# Fitting a helical minibinder to a Chromatiaceae nucleic acid-binding protein

How can a binder cover hydrophobic side chains when they lie among charged groups and exposed backbone, which are costly to strip of water? That was the problem posed by this site on a nucleic acid-binding protein from Chromatiaceae, where leucine, isoleucine and phenylalanine sat close to lysines and arginines.

Target sequence: MPDTICNTSPLIALDNIGLLGLLEGVYGRVLVAEEVRNEFGSGLPGWIDVVPVQNRNLIRALQLSIDLGESATLALAMERQDARVILDDLKGRKAAQRLGVSFTGLLGVAIKGKQMGVIESVDNVMTRLKQEAPTQSVGASWGEPQGAQR

Starting 74-residue minibinder: MREAFLRRLRALRRRQRARAERLGANLDALDELFDYYDRVITEAPELSEEEYEFYGLSIESALNEYFEVVEAQQ

Backbone model:
């Protein structure tokens, strides 16, 4: 099965609603780049492995287009034989697509959680994520584009 | 653009639901996926072409995830 590598925004969003454990339930083990760990802060659960990115020049190159966490996430994915990244914003997803890196978002995670019996309601999870949107909101950390009015 | 997108979404829903039924899959999760996107697109204020592209990519990735689980359960 592919490695699952998580960007900062989805990690924070799930933590904010107390559902970080959804990632364990769906994927078992999850990888994060050191840069993502640093952005999230200390206190990651034991089922999240912090993995250094070896090609640091790639992180710097990607940062011309996307933020540090996304750049590190994608660079890490490219060092793995088979990986999927959890990214919710359009720029990160476009970068993943151009690099040939498979991606998903929090809706996809919630759908899998429902299929696997980890959660009972996708709508409940997505509603809670929407209500707890980060104050630095990029607008679409769970599948909504930045800048859309509600 | 909204009406065309919703027509494509609903046509996609019919095809993927038929596929899921043939595989004996959990239709509730698939219905929630499509209900979510139908609602988001229907209720959204004016969306740009780029925002529709984003939703297209999001739907594709969610369906890939859904069927990955379905196929693993075969």
């Amino acid at each position: 099965m592919p490695d699952t590598i998580c960007n900062t925004s989805p990690l924070i969003a799930l933590d904010n609603i107390g559902l970080l454990g959804l990632l364990e339930g769906v994927y078992g083990r999850v990888l994060v780049a050191e840069e993502v760990r640093n952005e999230f802060g200390s206190g990651l659960p034991g089922w999240i492995d912090v993995v250094p990115v070896q090609n640091r020049n790639l992180i710097r190159a990607l940062q011309l287009s996307i933020d540090l966490g996304e750049s590190a996430t994608l660079a890490l994915a490219m060092e793995r034989q088979d990986a999927r990244v959890i990214l919710d914003d359009l720029k990160g997803r476009k970068a993943a697509q151009r690099l040939g890196v498979s991606f998903t978002g929090l809706l996809g995670v919630a759908i899998k959680g429902k299929q696997m019996g980890v959660i009972e309601s996708v709508d409940n999870v997505m509603t809670r994520l929407k209500q707890e949107a980060p104050t630095q909101s990029v607008g679409a950390s769970w599948g909504e584009p930045q800048g859309a009015q509600r | 653009m909204r009406e065309a997108f919703l027509r494509r979404l609903r046509a996609l829903r019919r095809r993927q639901r038929a596929r899921a039924e043939r595989l004996g899959a959990n239709l509730d999760a698939l219905d929630e996926l499509f209900d979510y996107y139908d609602r988001v697109i229907t209720e959204a204020p004016e969306l740009s072409e780029e925002e529709y592209e984003f939703y297209g990519l999001s739907i594709e990735s969610a369906l890939n995830e859904y069927f990955e689980v379905v196929e693993a359960q075969q």

The binder met the target through its second and third helices. At each step, a script made one or more substitutions in the parent sequence, meaning the best design up to that point. All structures and outcomes here were computed from predicted interfaces, and none was measured.

## 1. Glu32Leu

Binder Glu32, in helix 2, formed a salt bridge with target Lys114 and rested against target Val122, hydrogen-bonding to its backbone. Leucine was disfavored by the calculation, so the parent sequence stayed. It still touched both target residues but could make neither polar interaction, which probably explained the loss.

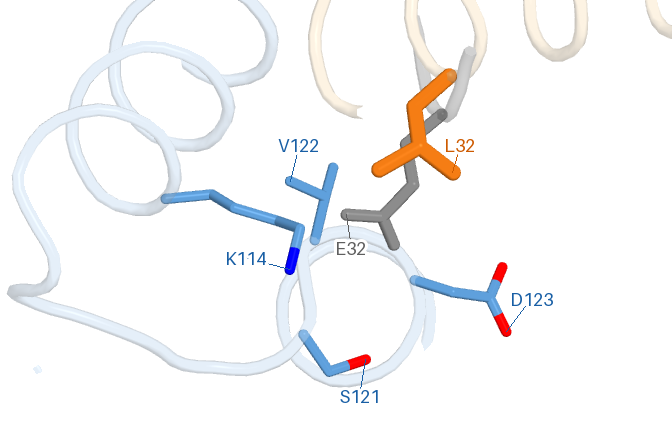
Glu32Leu, with the old side chain in gray, the new one in orange, and target Lys114, Ser121, Val122 and Asp123 in blue. Dashes in these pictures mark polar contacts in a single prediction; some don't hold up in repeat predictions, and the text doesn't count them.

## 2. Ala29Tyr/Val40Asn

In helix 2, Ala29 lay against target Lys114, while Val40 only grazed target Glu144. The calculation strongly disfavored this pair, and it was dropped.

Tyr29 added contact with target Gln115 and Asn40 remained peripheral, but binder Glu32 lost its backbone hydrogen bond and binder Tyr36 left target Met126. The large ring may have wedged the helix away, although it was not tested alone.

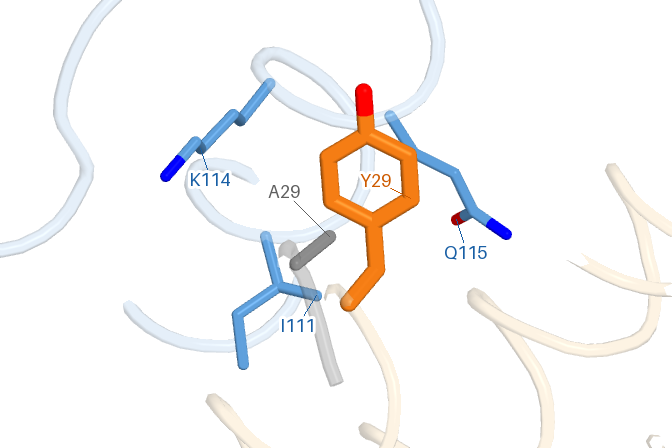
Ala29Tyr beside target Ile111, Lys114 and Gln115.

## 3. Ala44Met/Leu57Phe

The binder's loop residue Ala44 had no consistent partner, and Leu57 in helix 3 touched target Phe103. Together the substitutions were disfavored and were not kept.

Met44 found no partner either, whereas Phe57 spread across target Leu90, Arg93, Lys94, Gln97 and Phe103. The contacts did not explain the result: a wider footprint came with a poorer design.

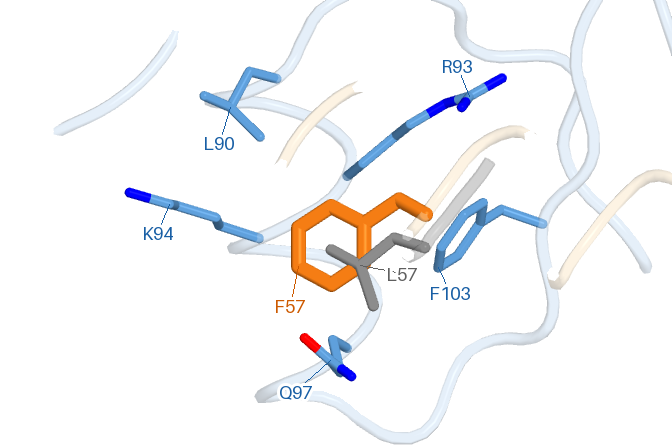
Leu57Phe among target Leu90, Arg93, Lys94, Gln97 and Phe103.

## 4. Glu32Met/Val69Glu

This step replaced binder Glu32, with its polar links to target Lys114 and Val122, and Val69 in helix 3, which leaned on target Lys112 and Gln115. The result was heavily disfavored, leaving the parent sequence in place.

Glu69 made a salt bridge with target Lys112, but the binder shifted. Met32 lay against target Lys114 and Gln115, and binder Leu33 came off target Ile111. One new charge pair apparently could not offset the disruption along helix 2.

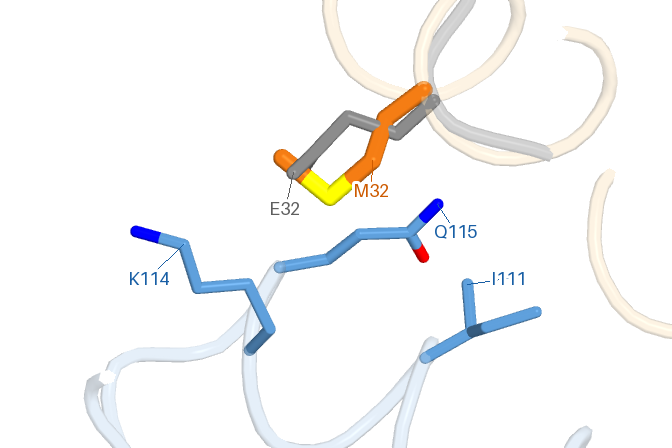
Glu32Met near target Ile111, Lys114 and Gln115, with the old binder overlaid on the new pose.

## 5. Phe54Tyr

Phe54, in binder helix 3, nestled among target Asp88, Asp89, Leu90, Arg93 and the loop from Gly143 to Pro145. Tyrosine was favored by the calculation and entered the parent sequence.

The ring retained much of its packing and gained a hydrogen bond to the backbone of target Asp88. The likely benefit was a hydroxyl that satisfied a polar group while adding little bulk.

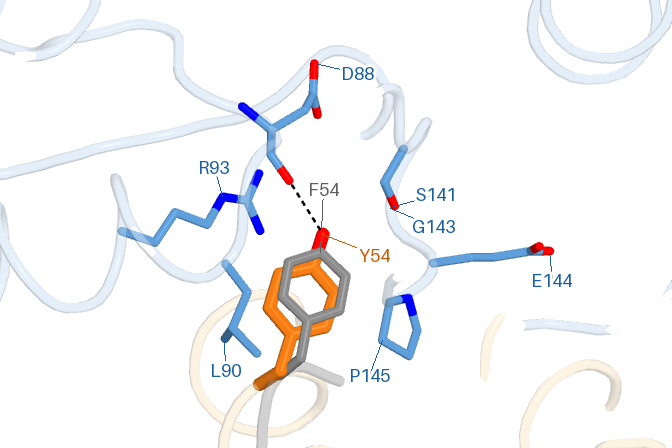
Phe54Tyr with target Asp88, Leu90, Arg93 and Gly143 to Pro145.

## 6. Glu50Asp/Glu51Asp

Early in helix 3, Glu50 touched target Leu90 and paired with target Lys94, while Glu51 rested on target Pro145. The calculation favored shortening both, and the two aspartates were carried forward.

Asp50 stayed on target Leu90 without the salt bridge, and Asp51 only brushed the target loop. Meanwhile, binder Tyr54 gained a hydrogen bond to the backbone of target Gly143. Shorter neighbors of the same charge may have let that ring settle, though their separate contributions were unknown.

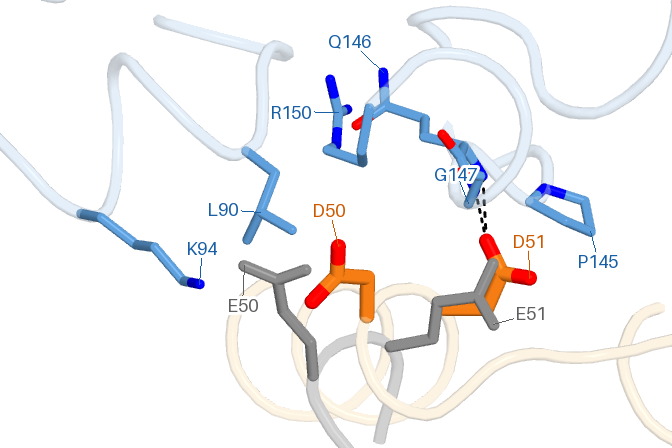
Glu50Asp/Glu51Asp near target Leu90, Lys94, Pro145 and Gly147.

## 7. Ala62Met/Val69Ile

On helix 3, Ala62 scarcely reached target Gly108 and Ile111, and Val69 contacted target Lys112, Gln115 and Met116. Enlarging both was strongly disfavored, and neither change was retained.

Met62 pressed against target Leu107 and Gly108, while Ile69 kept valine's partners. On the neighboring helix, binder Ala29 left target Lys114 and binder Glu32 lost its backbone hydrogen bond. Extra bulk under one helix plausibly lifted the other.

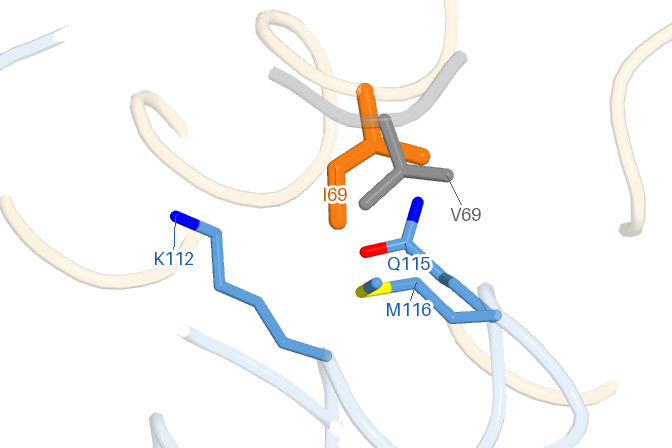
Val69Ile against target Lys112, Gln115 and Met116.

## 8. Leu57Met/Ser61Ala

Leu57 and Ser61, a turn apart on binder helix 3, touched target Phe103 and Thr104, respectively. This combination was favored by the calculation and became the parent sequence.

Met57 reached target Leu90 and Arg93 as well as Phe103, and Ala61 remained on target Thr104. Binder Glu32 lost its salt bridge but kept its backbone hydrogen bond. Flexible methionine may have followed the surface better, and alanine generally suits a helix better than serine, so either could have contributed.

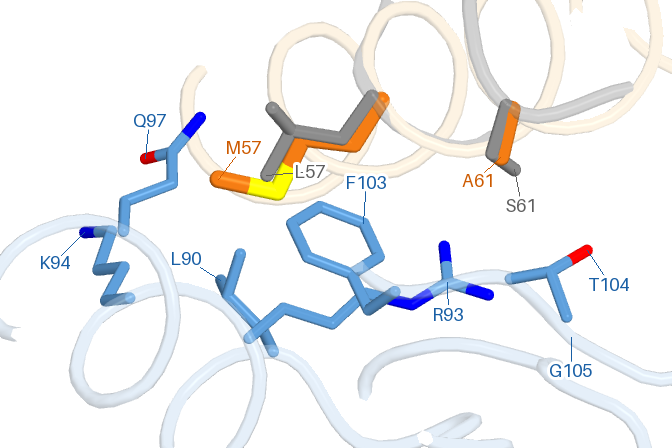
Leu57Met/Ser61Ala with target Leu90, Arg93, Phe103 and Thr104.

## 9. Met57Leu/Glu68Trp

Binder Met57 spanned target Leu90, Arg93 and Phe103, while Glu68, farther along helix 3, formed salt bridges with target Arg84 and Lys112. The calculation disfavored the substitutions by a wide margin, and both were discarded.

Leu57 reached only target Phe103, and Trp68 lay on target Met1 and Pro2, with the salt bridges gone. Removing an acid from between basic residues was a plausible cost, but it could not be separated from the reduced packing at binder position 57.

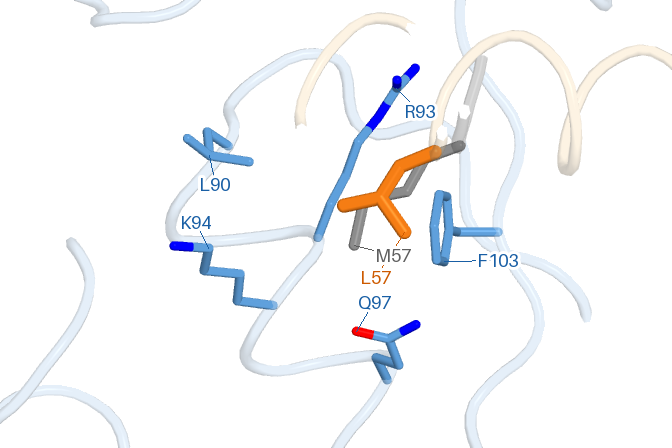
Met57Leu beside target Leu90, Arg93 and Phe103.

## 10. Ala29Leu/Leu33Arg

In helix 2, Ala29 sat against target Lys114 and Gln115, and Leu33 against target Ile111. The pair was sharply disfavored, so the parent sequence stood.

Leu29 added contact with target Ile111, and Arg33 made a salt bridge with target Asp123. However, binder Glu32 lost its hold on target Val122 and ended up near that same aspartate. The missing hydrogen bond and repulsion between acids probably outweighed the gains.

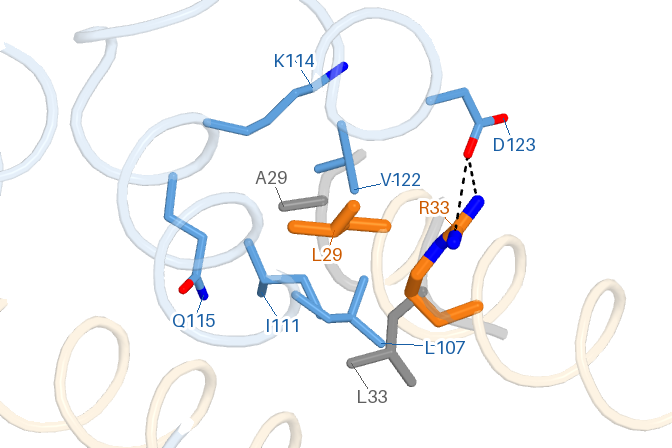
Ala29Leu/Leu33Arg near target Ile111, Lys114, Gln115, Val122 and Asp123.

## 11. Asp51Val/Val70Tyr

Toward opposite ends of helix 3, Asp51 now rested on target Pro145 and Val70 on target Gln115. Strongly disfavored by the calculation, this variant was set aside.

Val51 kept the proline contact, but Tyr70 only skimmed the glutamine. Between them, binder Ala61, Ala62 and Glu65 lost packing against target Thr104, Leu107 and Gly108, respectively. Changes at the ends may therefore have loosened the middle of the helix.

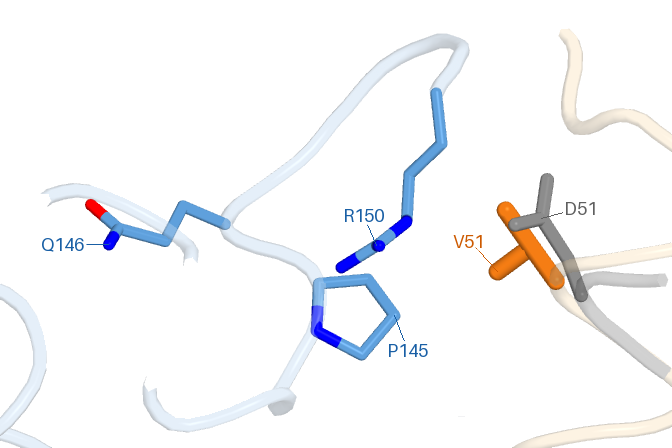
Asp51Val beside target Pro145, Gln146 and Arg150.

## 12. Met57Arg/Ser58Ala

Binder Met57 covered target Leu90, Arg93 and Phe103, and its neighbor Ser58 hydrogen-bonded to that arginine. The calculation heavily disfavored replacing them, and both stayed.

Arg57 hydrogen-bonded to target Gln97 and still touched Phe103, but left the target's Leu90 and Arg93. Ala58 had no hydroxyl to offer. Lost packing, the lost serine bond and a positive charge beside target Arg93 and Lys94 were all possible causes.

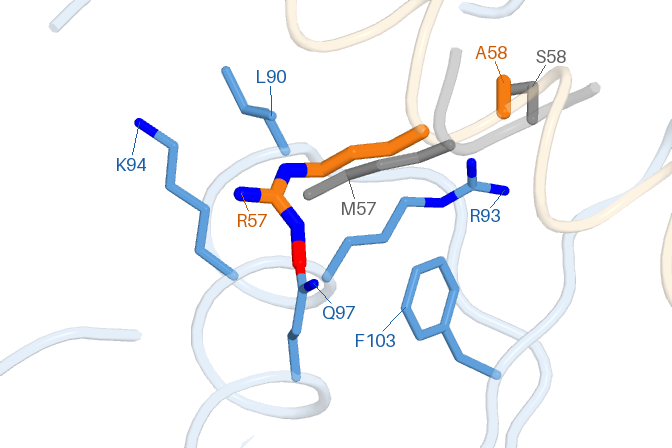
Met57Arg/Ser58Ala among target Leu90, Arg93, Lys94, Gln97 and Phe103.

## 13. Leu33Ala/Gln73Val

Binder Leu33 touched target Ile111, while Gln73, near the binder's C-terminus, just grazed target Gln115. The pair was neither clearly favored nor disfavored, and the parent sequence was retained.

Ala33 still reached the isoleucine, and Val73 had no lasting contact. Binder Glu32 gained polar links to target Lys114, Ser121 and Asp123, whereas binder Tyr54 lost its bond to target Asp88. These changes may have roughly cancelled.

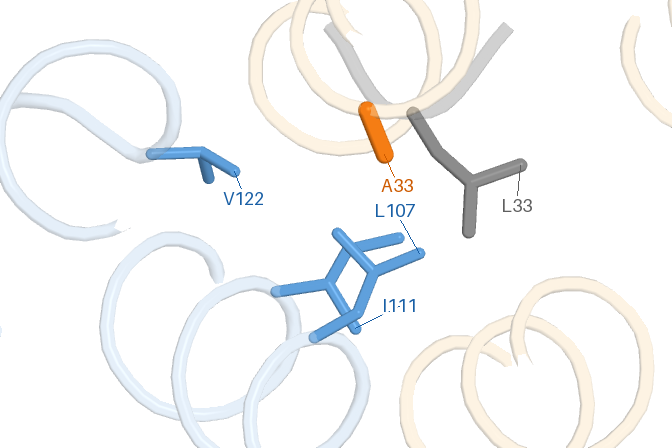
Leu33Ala with target Leu107, Ile111 and Val122.

## 14. Asn26Leu

Asn26, in the binder loop before helix 2, made only glancing contact with target Gln115. Leucine was strongly disfavored by the calculation and was not adopted.

Leu26 had no stable target partner, and the scattered contact changes elsewhere did not explain so large an effect. Asparagine can adopt turn conformations that suit leucine poorly, so the cost may have arisen within the binder itself.

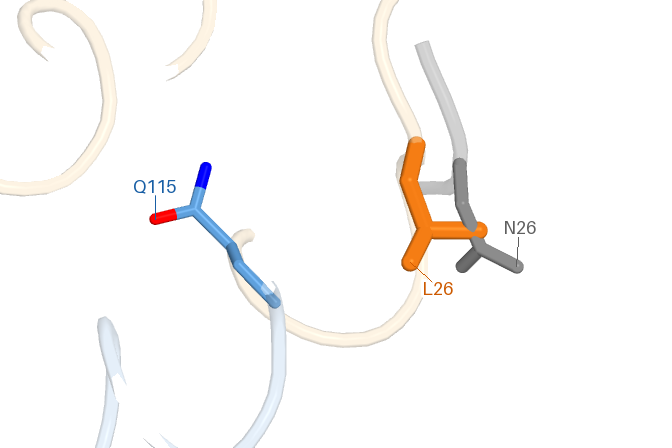
Asn26Leu near target Gln115.

## 15. Glu53Ala/Tyr54Ala

On helix 3, Glu53 touched target Leu90 and paired with target Lys94. Tyr54 hydrogen-bonded to the backbone of target Asp88 and fitted against the target's Asp89, Leu90, Arg93 and Gly143. Trimming both was disfavored, and the parent sequence kept them.

Ala53 lost steady contact, and Ala54 hardly reached target Leu90 and Arg93. Emptying this region probably caused the decline, perhaps cushioned by new polar contacts from binder Glu32.

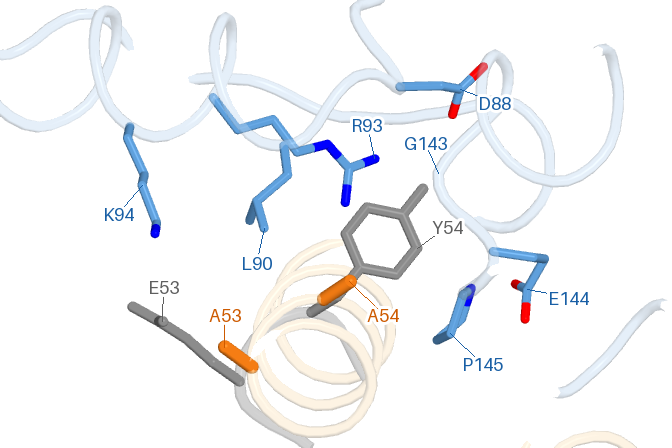
Glu53Ala/Tyr54Ala with target Asp88, Leu90, Arg93, Lys94 and Gly143.

## 16. Glu32Val

In this parent sequence, binder Glu32 lay against target Val122 and hydrogen-bonded to its backbone. The calculation strongly disfavored valine, so glutamate remained.

Val32 contacted target Ile111, Lys114 and Val122, and binder Asp28 picked up a salt bridge with that lysine. As with leucine and methionine, however, the side chain could not bond to the backbone, which was the likeliest shared cost. Valine's weak helix preference may have added to it.

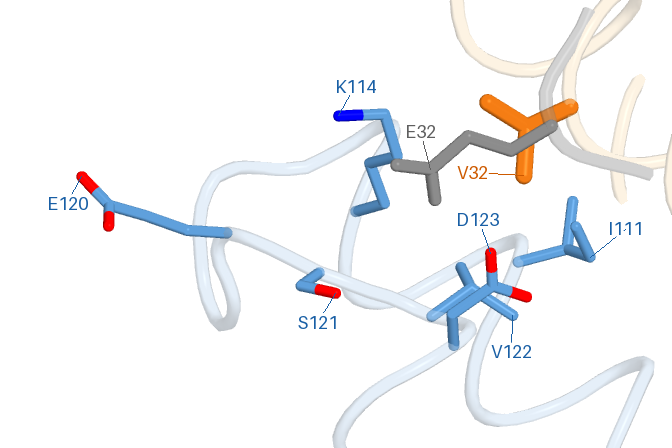
Glu32Val near target Ile111, Lys114, Ser121, Val122 and Asp123.

## The resulting design

The best design came from step 8 and carried Glu50Asp/Glu51Asp/Phe54Tyr/Leu57Met/Ser61Ala. It was strongly favored over the start, and its interface was predicted with confidence.

Final sequence: MREAFLRRLRALRRRQRARAERLGANLDALDELFDYYDRVITEAPELSEDDYEYYGMSIEAALNEYFEVVEAQQ

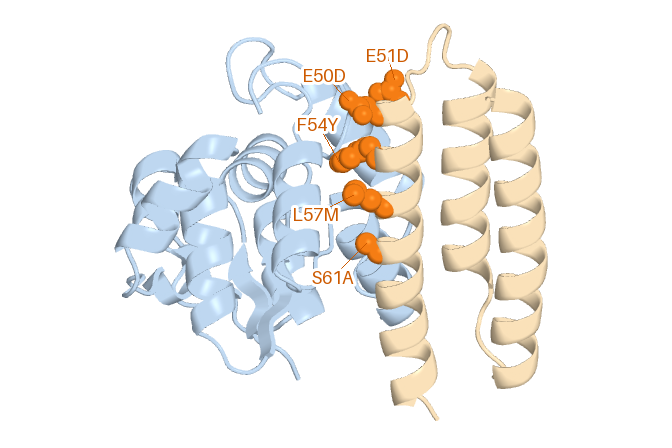
The whole final complex, with the target in pale blue, the binder in pale orange and side chains that differ from the start as orange spheres.

## What the predictions favored

On binder helix 3, the predictions favored tyrosine at 54, packing by target Leu90 and Arg93 and bonding to nearby backbone. Short acids at 50 and 51 were favored as a pair, as were flexible methionine at 57 and small alanine at 61. The best design also met the target's basic residues with polar partners: binder Glu53 for Lys94, Ser58 for Arg93, and Glu65 and Glu68 for Arg84 and Lys112. None of those partners was varied alone.

On binder helix 2, the clearest preference was glutamate at 32, able to hydrogen-bond to the backbone of target Val122. Asparagine was preferred to leucine at 26 in the preceding loop.

The predictions argued against hydrophobic side chains at binder position 32 and, from paired substitutions only, against extra bulk at 29 or 62, arginine at 33 or 57, and aromatic rings at 57, 68 or 70. Overall, they favored modest changes in shape that preserved the hydrogen bonds to the target's backbone.